Scientist: The target is a bacterial DUF86 domain-containing protein: MPEFYYAKGRISESLGYITKEMEEFESDYSKKTWSDYQSDKKLQKLMDRTVENILTALIEICGTVLTQEGISCESYGDVLKRTGELFSFSDDEQGTLAKLAIQRNRLAHRYLNFRWQVMKFYSDNKTLIQRLVSLMLEMEVKKQEGNS

The starting minibinder is: QLEAEIKFLKELAKYFVDDELYEIIEKAFSEPMAELEEELEELKEEADETDDGDEREEIKDEIEEVKAQLKFVDDELEEVEEYYNKYVFKRNQ

The two are predicted to dock like this:
Amino acid sequence: MPEFYYAKGRISESLGYITKEMEEFESDYSKKTWSDYQSDKKLQKLMDRTVENILTALIEICGTVLTQEGISCESYGDVLKRTGELFSFSDDEQGTLAKLAIQRNRLAHRYLNFRWQVMKFYSDNKTLIQRLVSLMLEMEVKKQEGNS
Amino acid sequence: QLEAEIKFLKELAKYFVDDELYEIIEKAFSEPMAELEEELEELKEEADETDDGDEREEIKDEIEEVKAQLKFVDDELEEVEEYYNKYVFKRNQ
């Protein structure tokens, strides 16, 4: 396993960060069209950065959770897939979660042509991401209460 | 030809992907995807501006062909991405 930064307070802080970034995307960017995105380079940079921040933080948190659970992975996609499995997501949902690692790569290493496809994938699957974030937050609250 | 080139690049990535090769392959995929995305948007605009039903159906058939080509390129690129994700993951261990 790659080393993931983790601490009890860092996981909760990172989940709060993801929630805030997702709310910002929904408020500021969710109604933007391909034409809007294509024609405004400042908007492209803002939307791309927001989604990249969300996905990077999500991968880091998931990796931290799996490390705490003693679960090994084969790839960054597997980190997301296995976290979905841990929280009882369906096989199809696990596959969709795994593809978020691909989307994050497209933002980090890609020309702008792929980036609208990333925006669409994020928008189509934001509820899935929100569900995973909520479940991880519940786990963190339970750990603080129960001292397992 | 495009399909053959894309399949060749995917097979190359399967055995030899590193940061440099990945960037070369990414660019090779992105150029035809950009051309297909532009063509798709032009066809969608044409379909929206066309009132004749027979003509609009011909444009929709072209749209579906371009979508099929994009799906092929995107599916092949996803496999390259997985090879790269495994490479980076192993390197960071």

Where do they meet?

Colleague: The binder's second helix lies against the target's W34, H109, Y111, F114 and Q117. Its third runs past the target's R106 and I102 to a patch formed by M1, P2, C73 through Y76, and V79. All structures and outcomes here are computed, not measured.

Scientist: The start is our first baseline. Binder Y22 rests on target H109, and L77 on target F114. Should Y22L+L77Q be considered a gain-of-binding mutant?

Colleague: No, it is predicted to lose binding, and no reliable pose emerges. Losing a ring and a hydrophobic contact together may be the cause.

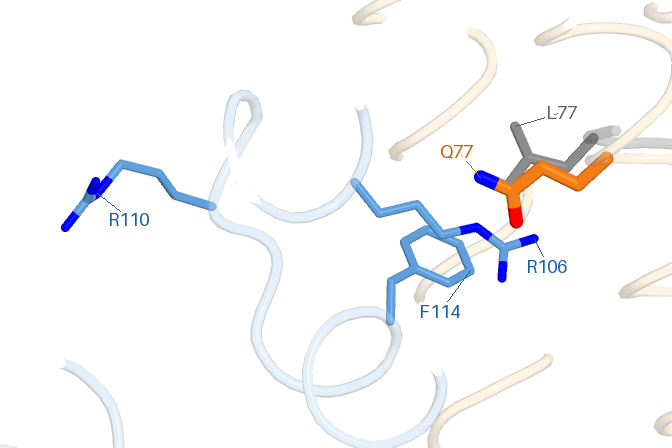
L77Q near target R106, R110 and F114, with old side chains gray, new ones orange and target residues blue. Here and below, any dashes link polar atoms that lie close in one sampled model; the text follows the consensus of the predictions, so the two can differ.

Scientist: L40K+L77S changes L77 again, plus L40, which has no steady partner. Is it worth synthesizing for tighter binding?

Colleague: Likely yes; predicted binding improves, making this the baseline. S77 still touches target F114 and hydrogen-bonds to R106, while binder F29 also reaches F114. K40 sits near the target's like-charged K120, so serine seems the likelier contributor.

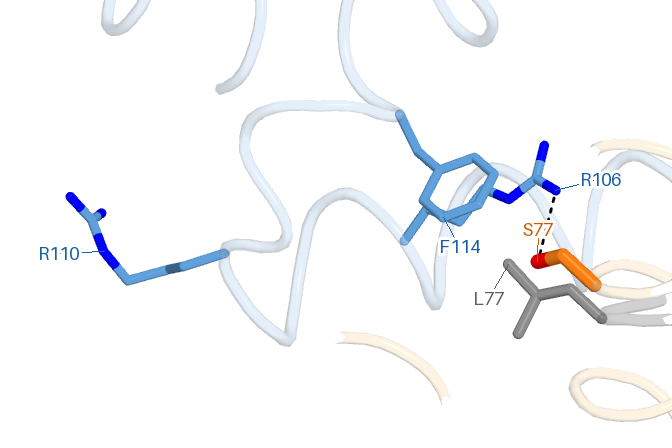
L77S near target R106, R110 and F114.

Scientist: Y84 grazes target N105 and H109, while F89 covers the patch around target Y76. Does Y84N+F89T bind less or more avidly than the baseline?

Colleague: Far less avidly, by prediction, with no dependable pose. Threonine is probably too small to cover that patch, though Y84N may contribute.

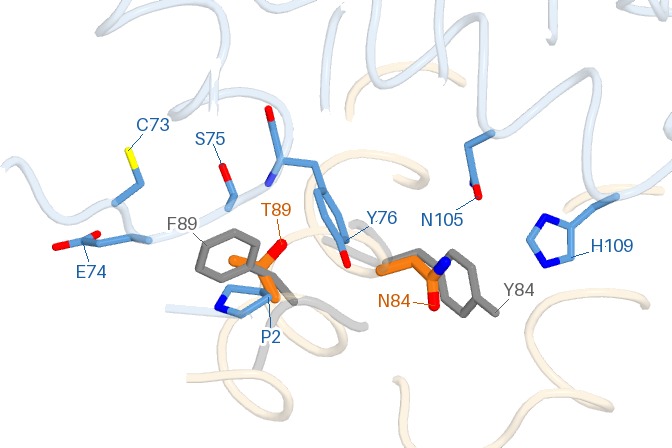
F89T+Y84N overlaid on the baseline pose, near target C73 through Y76, N105 and H109.

Scientist: E3 has no steady contact, N85 brushes target Y76, A101, I102 and N105, and F89 sits on its patch. What does E3K+N85D+F89W do?

Colleague: It strengthens predicted binding, and all three replacements enter the baseline. D85 hydrogen-bonds to target S75 and the backbone of Y76 and G77, plausibly because a carboxylate suits the free amides where a helix begins. W89 keeps aromatic packing and bonds to the target's C73 backbone. K3 finds no steady partner.

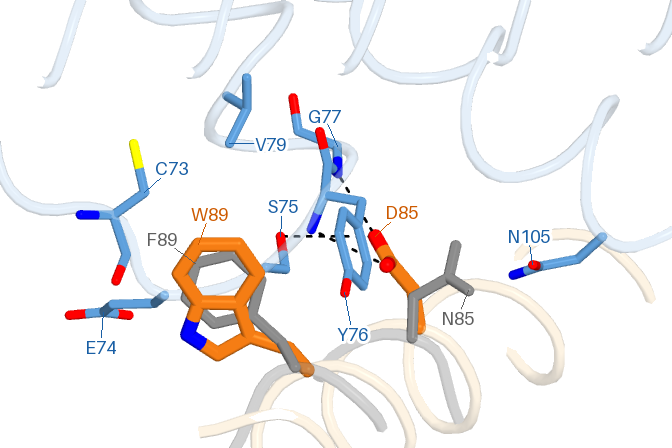
F89W+N85D near target C73 through G77 and V79.

Scientist: E26 bonds to target H109 and touches Y111 and F114, E82 lies on target I102, and D85 holds those new bonds. Is E26A+E82Q+D85E a gain?

Colleague: No, the model has it losing binding. A26 gives up target H109, and Q82 stays on I102. E85 keeps the backbone bonds but loses the one to S75, and binder W89 loses its bond to C73. Either A26 or E85 could be responsible.

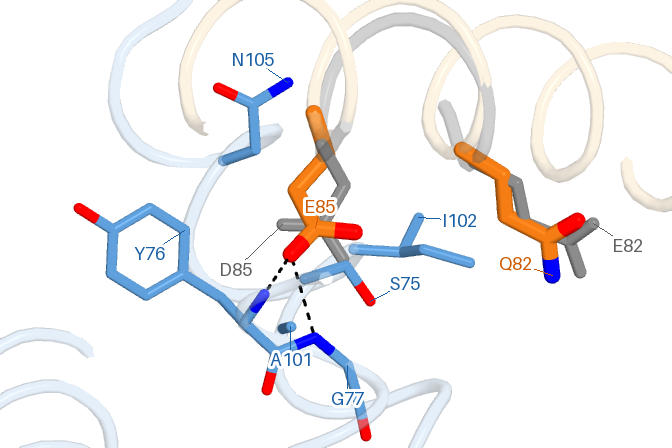
D85E+E82Q near target S75, Y76, G77 and I102.

Scientist: E78 forms a salt bridge with target K99, and D85 bonds around target S75. Is E78Q+D85Y worth making?

Colleague: No, it is expected to bind far worse, and its placement is uncertain. Both acids disappear, and tyrosine is probably too bulky where aspartate fits.

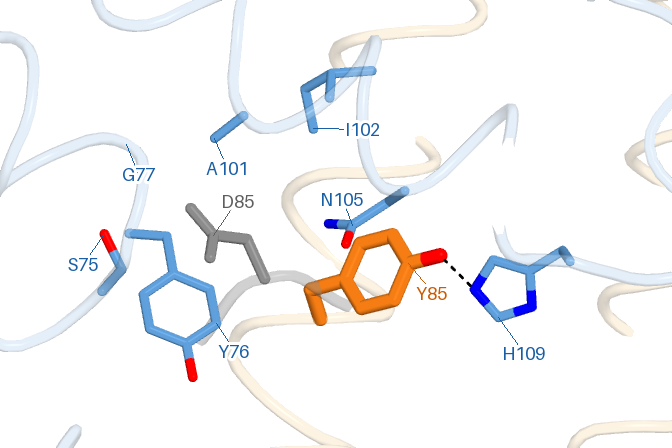
D85Y near target S75, Y76, G77 and A101.

Scientist: S30 touches target Y111 and F114, with a backbone bond to N113. Changing it along with D85, is S30D+D85Q less or more avid?

Colleague: Much less avid in the prediction. D30 keeps only target Y111, and Q85 leaves the S75 to G77 stretch for A101. Losing that anchor is a plausible cause.

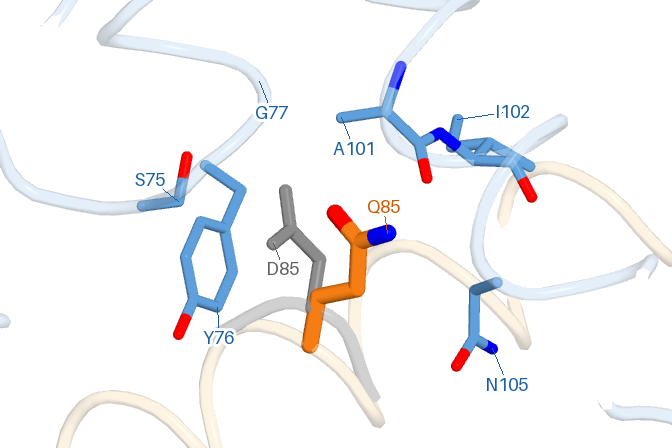
D85Q near target S75, Y76, G77 and A101.

Scientist: V88 only skims target Y76, while W89 covers C73 through Y76 and V79. With the same S30 replacement, what does S30D+V88W+W89S do?

Colleague: It greatly weakens predicted binding, leaving no trustworthy pose. Serine presumably uncovers the patch, and a tryptophan one position earlier does not appear to compensate.

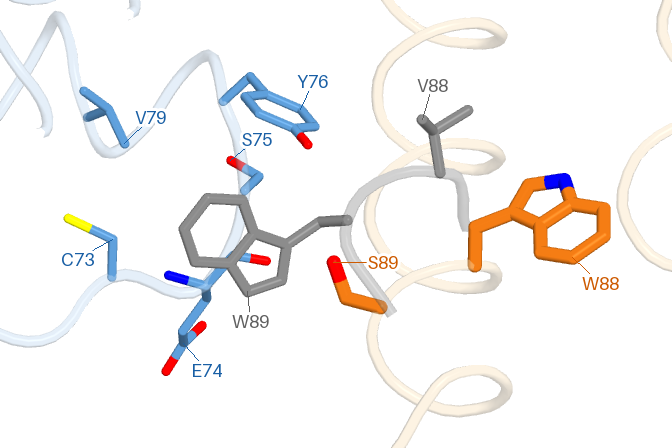
W89S+V88W overlaid on the baseline pose, near target C73 through Y76 and V79.

Scientist: K27 leans on target Y111, E78 pairs with target K99, and K86 brushes target E74 and S75. Does K27E+E78K+K86L gain binding?

Colleague: No, the computed loss is large, with no settled pose. K78 would put a positive charge near target K99 and R106, so repulsion is one likely factor.

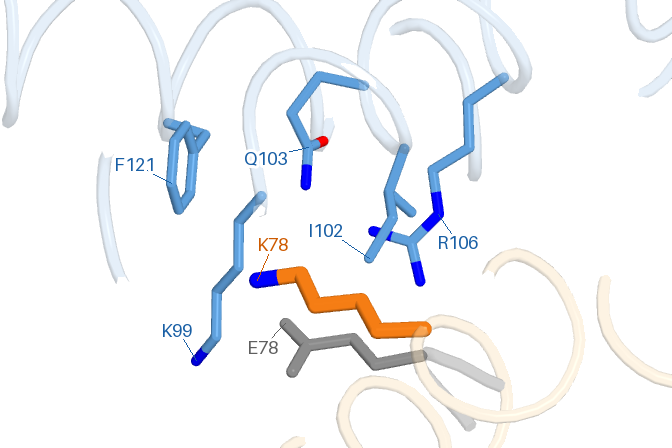
E78K overlaid on the baseline pose, near target K99, I102, Q103 and R106.

Scientist: K27 and S30 both touch target Y111, and N92 hydrogen-bonds to target Y76. Would you synthesize K27W+S30Y+N92I?

Colleague: No, it probably binds far worse, as the model cannot place it reliably. Two large rings may crowd target Y111, and isoleucine's side chain cannot hydrogen-bond.

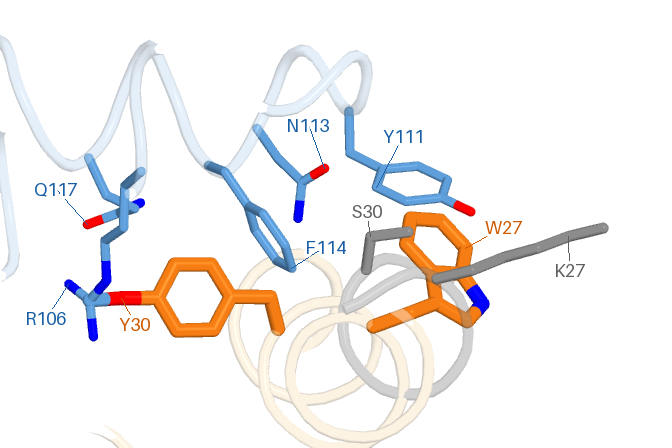
S30Y+K27W near target Y111, N113 and F114.

Scientist: E81 lies on target I102 and bonds to H109, while Y84 grazes target N105. How avid is E81K+Y84H against the baseline?

Colleague: Far less avid, the prediction says, and no clear pose forms. Lysine may be unwelcome so near the target's positive R106.

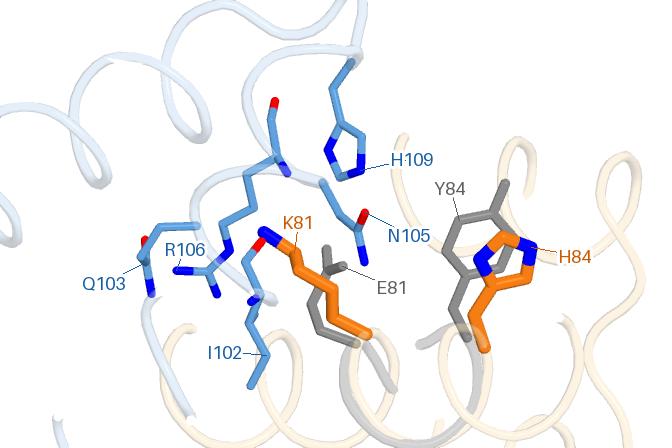
E81K+Y84H overlaid on the baseline pose, near target I102, N105, R106 and H109.

Scientist: At those same positions, what does E81D+Y84Q do?

Colleague: It weakens modelled binding. D81 keeps target I102 and forms a salt bridge with R106, while Q84 still just grazes N105. But binder residues 22, 26 and 81 all lose their bonds to target H109, suggesting that glutamate's reach matters as well as its charge.

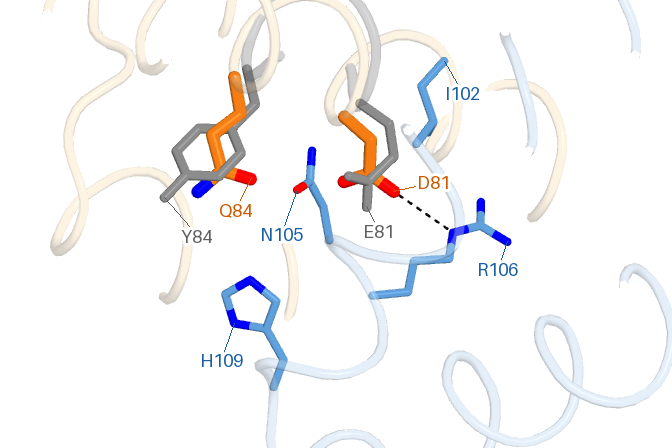
E81D+Y84Q near target I102, N105, R106 and H109.

Scientist: A34 skims target N113, E78 pairs with target K99, and E81 spans target I102 and H109. Should A34V+E78R+E81Y count as a gain?

Colleague: No, predicted binding falls. V34 meets target N113 and Y81 bonds to R106, but R78 faces the like-charged K99. Binder E23 and Y84 bond to target H109 in place of Y22, E26 and E81. The new contacts apparently don't offset the repulsion and lost bonds.

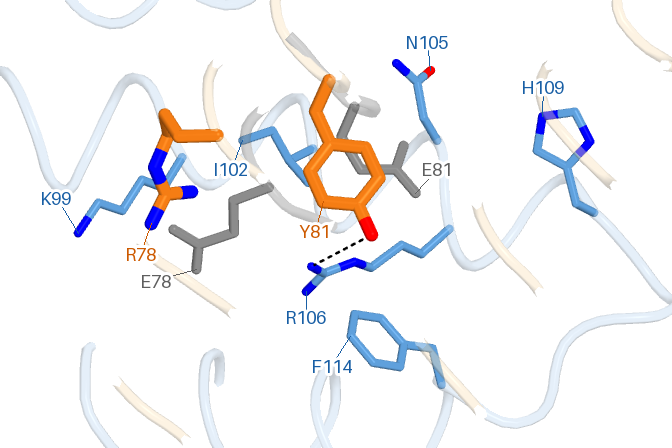
E81Y+E78R near target K99, I102, R106 and H109.

Scientist: K27 rests on target Y111, and D85 bonds to target S75, Y76 and G77. Is K27R+D85E worth synthesizing?

Colleague: No, it is predicted to bind worse. R27 keeps the Y111 contact, but E85 retains only its bond to G77, and binder N92 loses target Y76. Both mutants with E85 lose the S75 bond, suggesting that glutamate is too long here.

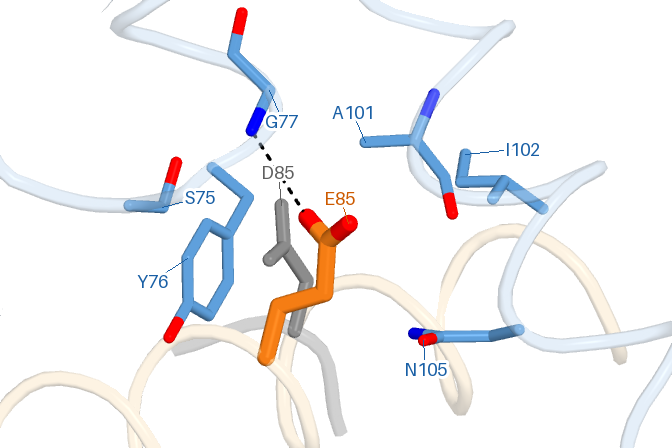
D85E near target S75, Y76 and G77.

Scientist: E26 bonds to target H109 and touches Y111 and F114, while W89 bonds to target C73 on its patch. Is E26F+W89F less or more avid?

Colleague: About equally avid by prediction, so the baseline stays. F26 touches only target H109. F89 loses the C73 bond but covers the patch, including M1 and P2. Aromatic coverage may matter more than that bond.

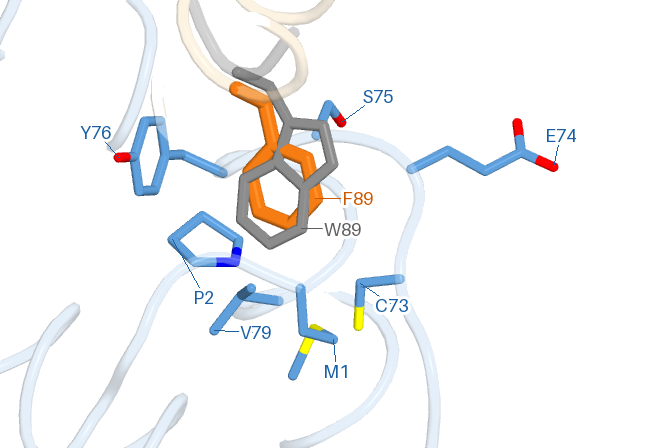
W89F near target M1, P2, C73 through Y76 and V79.

Scientist: E37 forms a salt bridge with target K120, and D74 another with target R106. What does E37Q+D74N do?

Colleague: It strengthens computed binding and becomes the baseline. Q37 settles against target W34, as does binder E41, and N74 hydrogen-bonds to R106. Binder E78 gains target Q103 and E81 gains R106, though M33 leaves F114. These rearrangements may outweigh the two salt bridges, but neither replacement is isolated.

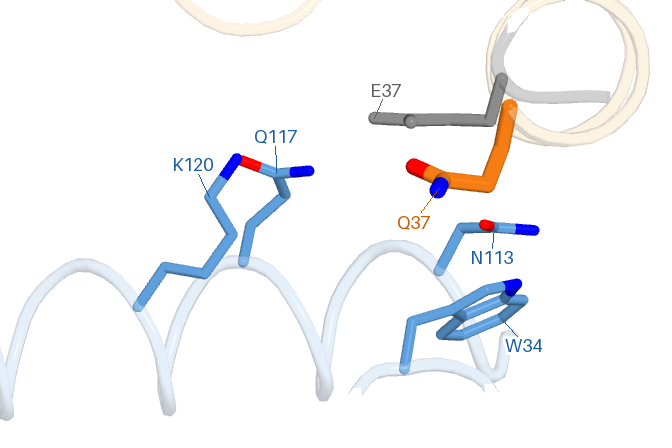
E37Q near target W34, N113, Q117 and K120.

Scientist: E26 now touches target H109 and Y111, and N74 bonds to target R106. Is E26F+N74D a gain-of-binding mutant?

Colleague: No, it loses binding in the model. D74 restores the salt bridge and F26 rests on target H109, but residues 22 and 26 of the binder no longer bond to that histidine. The contacts don't settle which replacement is costly.

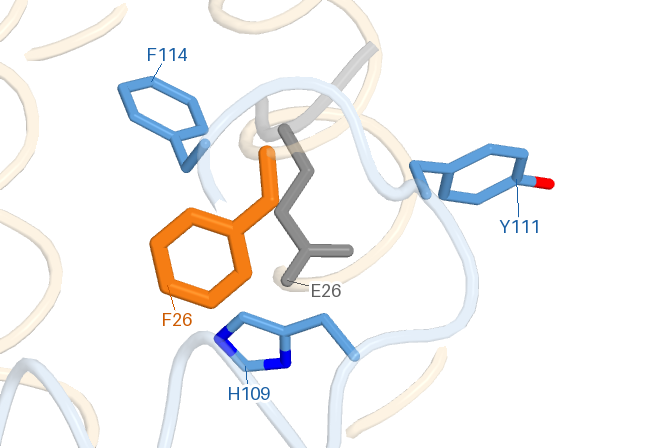
E26F near target H109, Y111 and F114.

Scientist: E26 has those same contacts, and S30 touches target Y111. Is E26F+S30D worth making?

Colleague: Probably not; predicted binding looks unchanged. F26 moves onto target R110, and D30 forms a salt bridge with it while touching Y111 and F114. That may balance the lost H109 bonds. So D30 can be tolerated, and the earlier losses may owe more to its companion replacements.

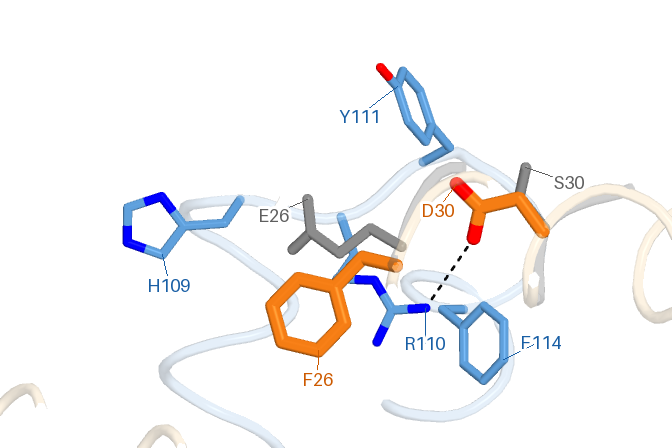
E26F+S30D near target H109, R110, Y111 and F114.

Scientist: Which design comes out best?

Colleague: The one carrying E3K+E37Q+L40K+D74N+L77S+N85D+F89W. It is predicted to bind far better than the start, with a confidently modelled interface: QLKAEIKFLKELAKYFVDDELYEIIEKAFSEPMAELQEEKEELKEEADETDDGDEREEIKDEIEEVKAQLKFVNDESEEVEEYYDKYVWKRNQ

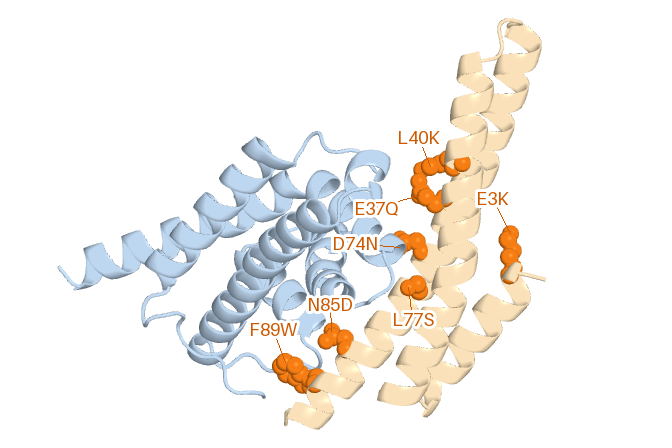
The final complex, with the target pale blue, the binder pale orange and side chains that differ from the start as orange spheres.

Scientist: What does this target want from a binder?

Colleague: The predictions favor a large aromatic, tryptophan or phenylalanine, at binder position 89 over the patch around target Y76, and a short aspartate at 85 to bond with target S75 through G77. They favor glutamates at 78 and 81 facing target K99, R106 and H109, with small, neutral polar residues at 74 and 77 bonding to R106. On the binder's second helix, they favor Y22 and E26 at target H109, though phenylalanine at 26 is sometimes tolerated, and glutamine at 37 against target W34.

They disfavor small residues at 89, longer ones at 85, positive charges at 78 or 81, and possibly paired bulky rings at 27 and 30. Every mutant combines replacements, so each single-position preference remains an inference.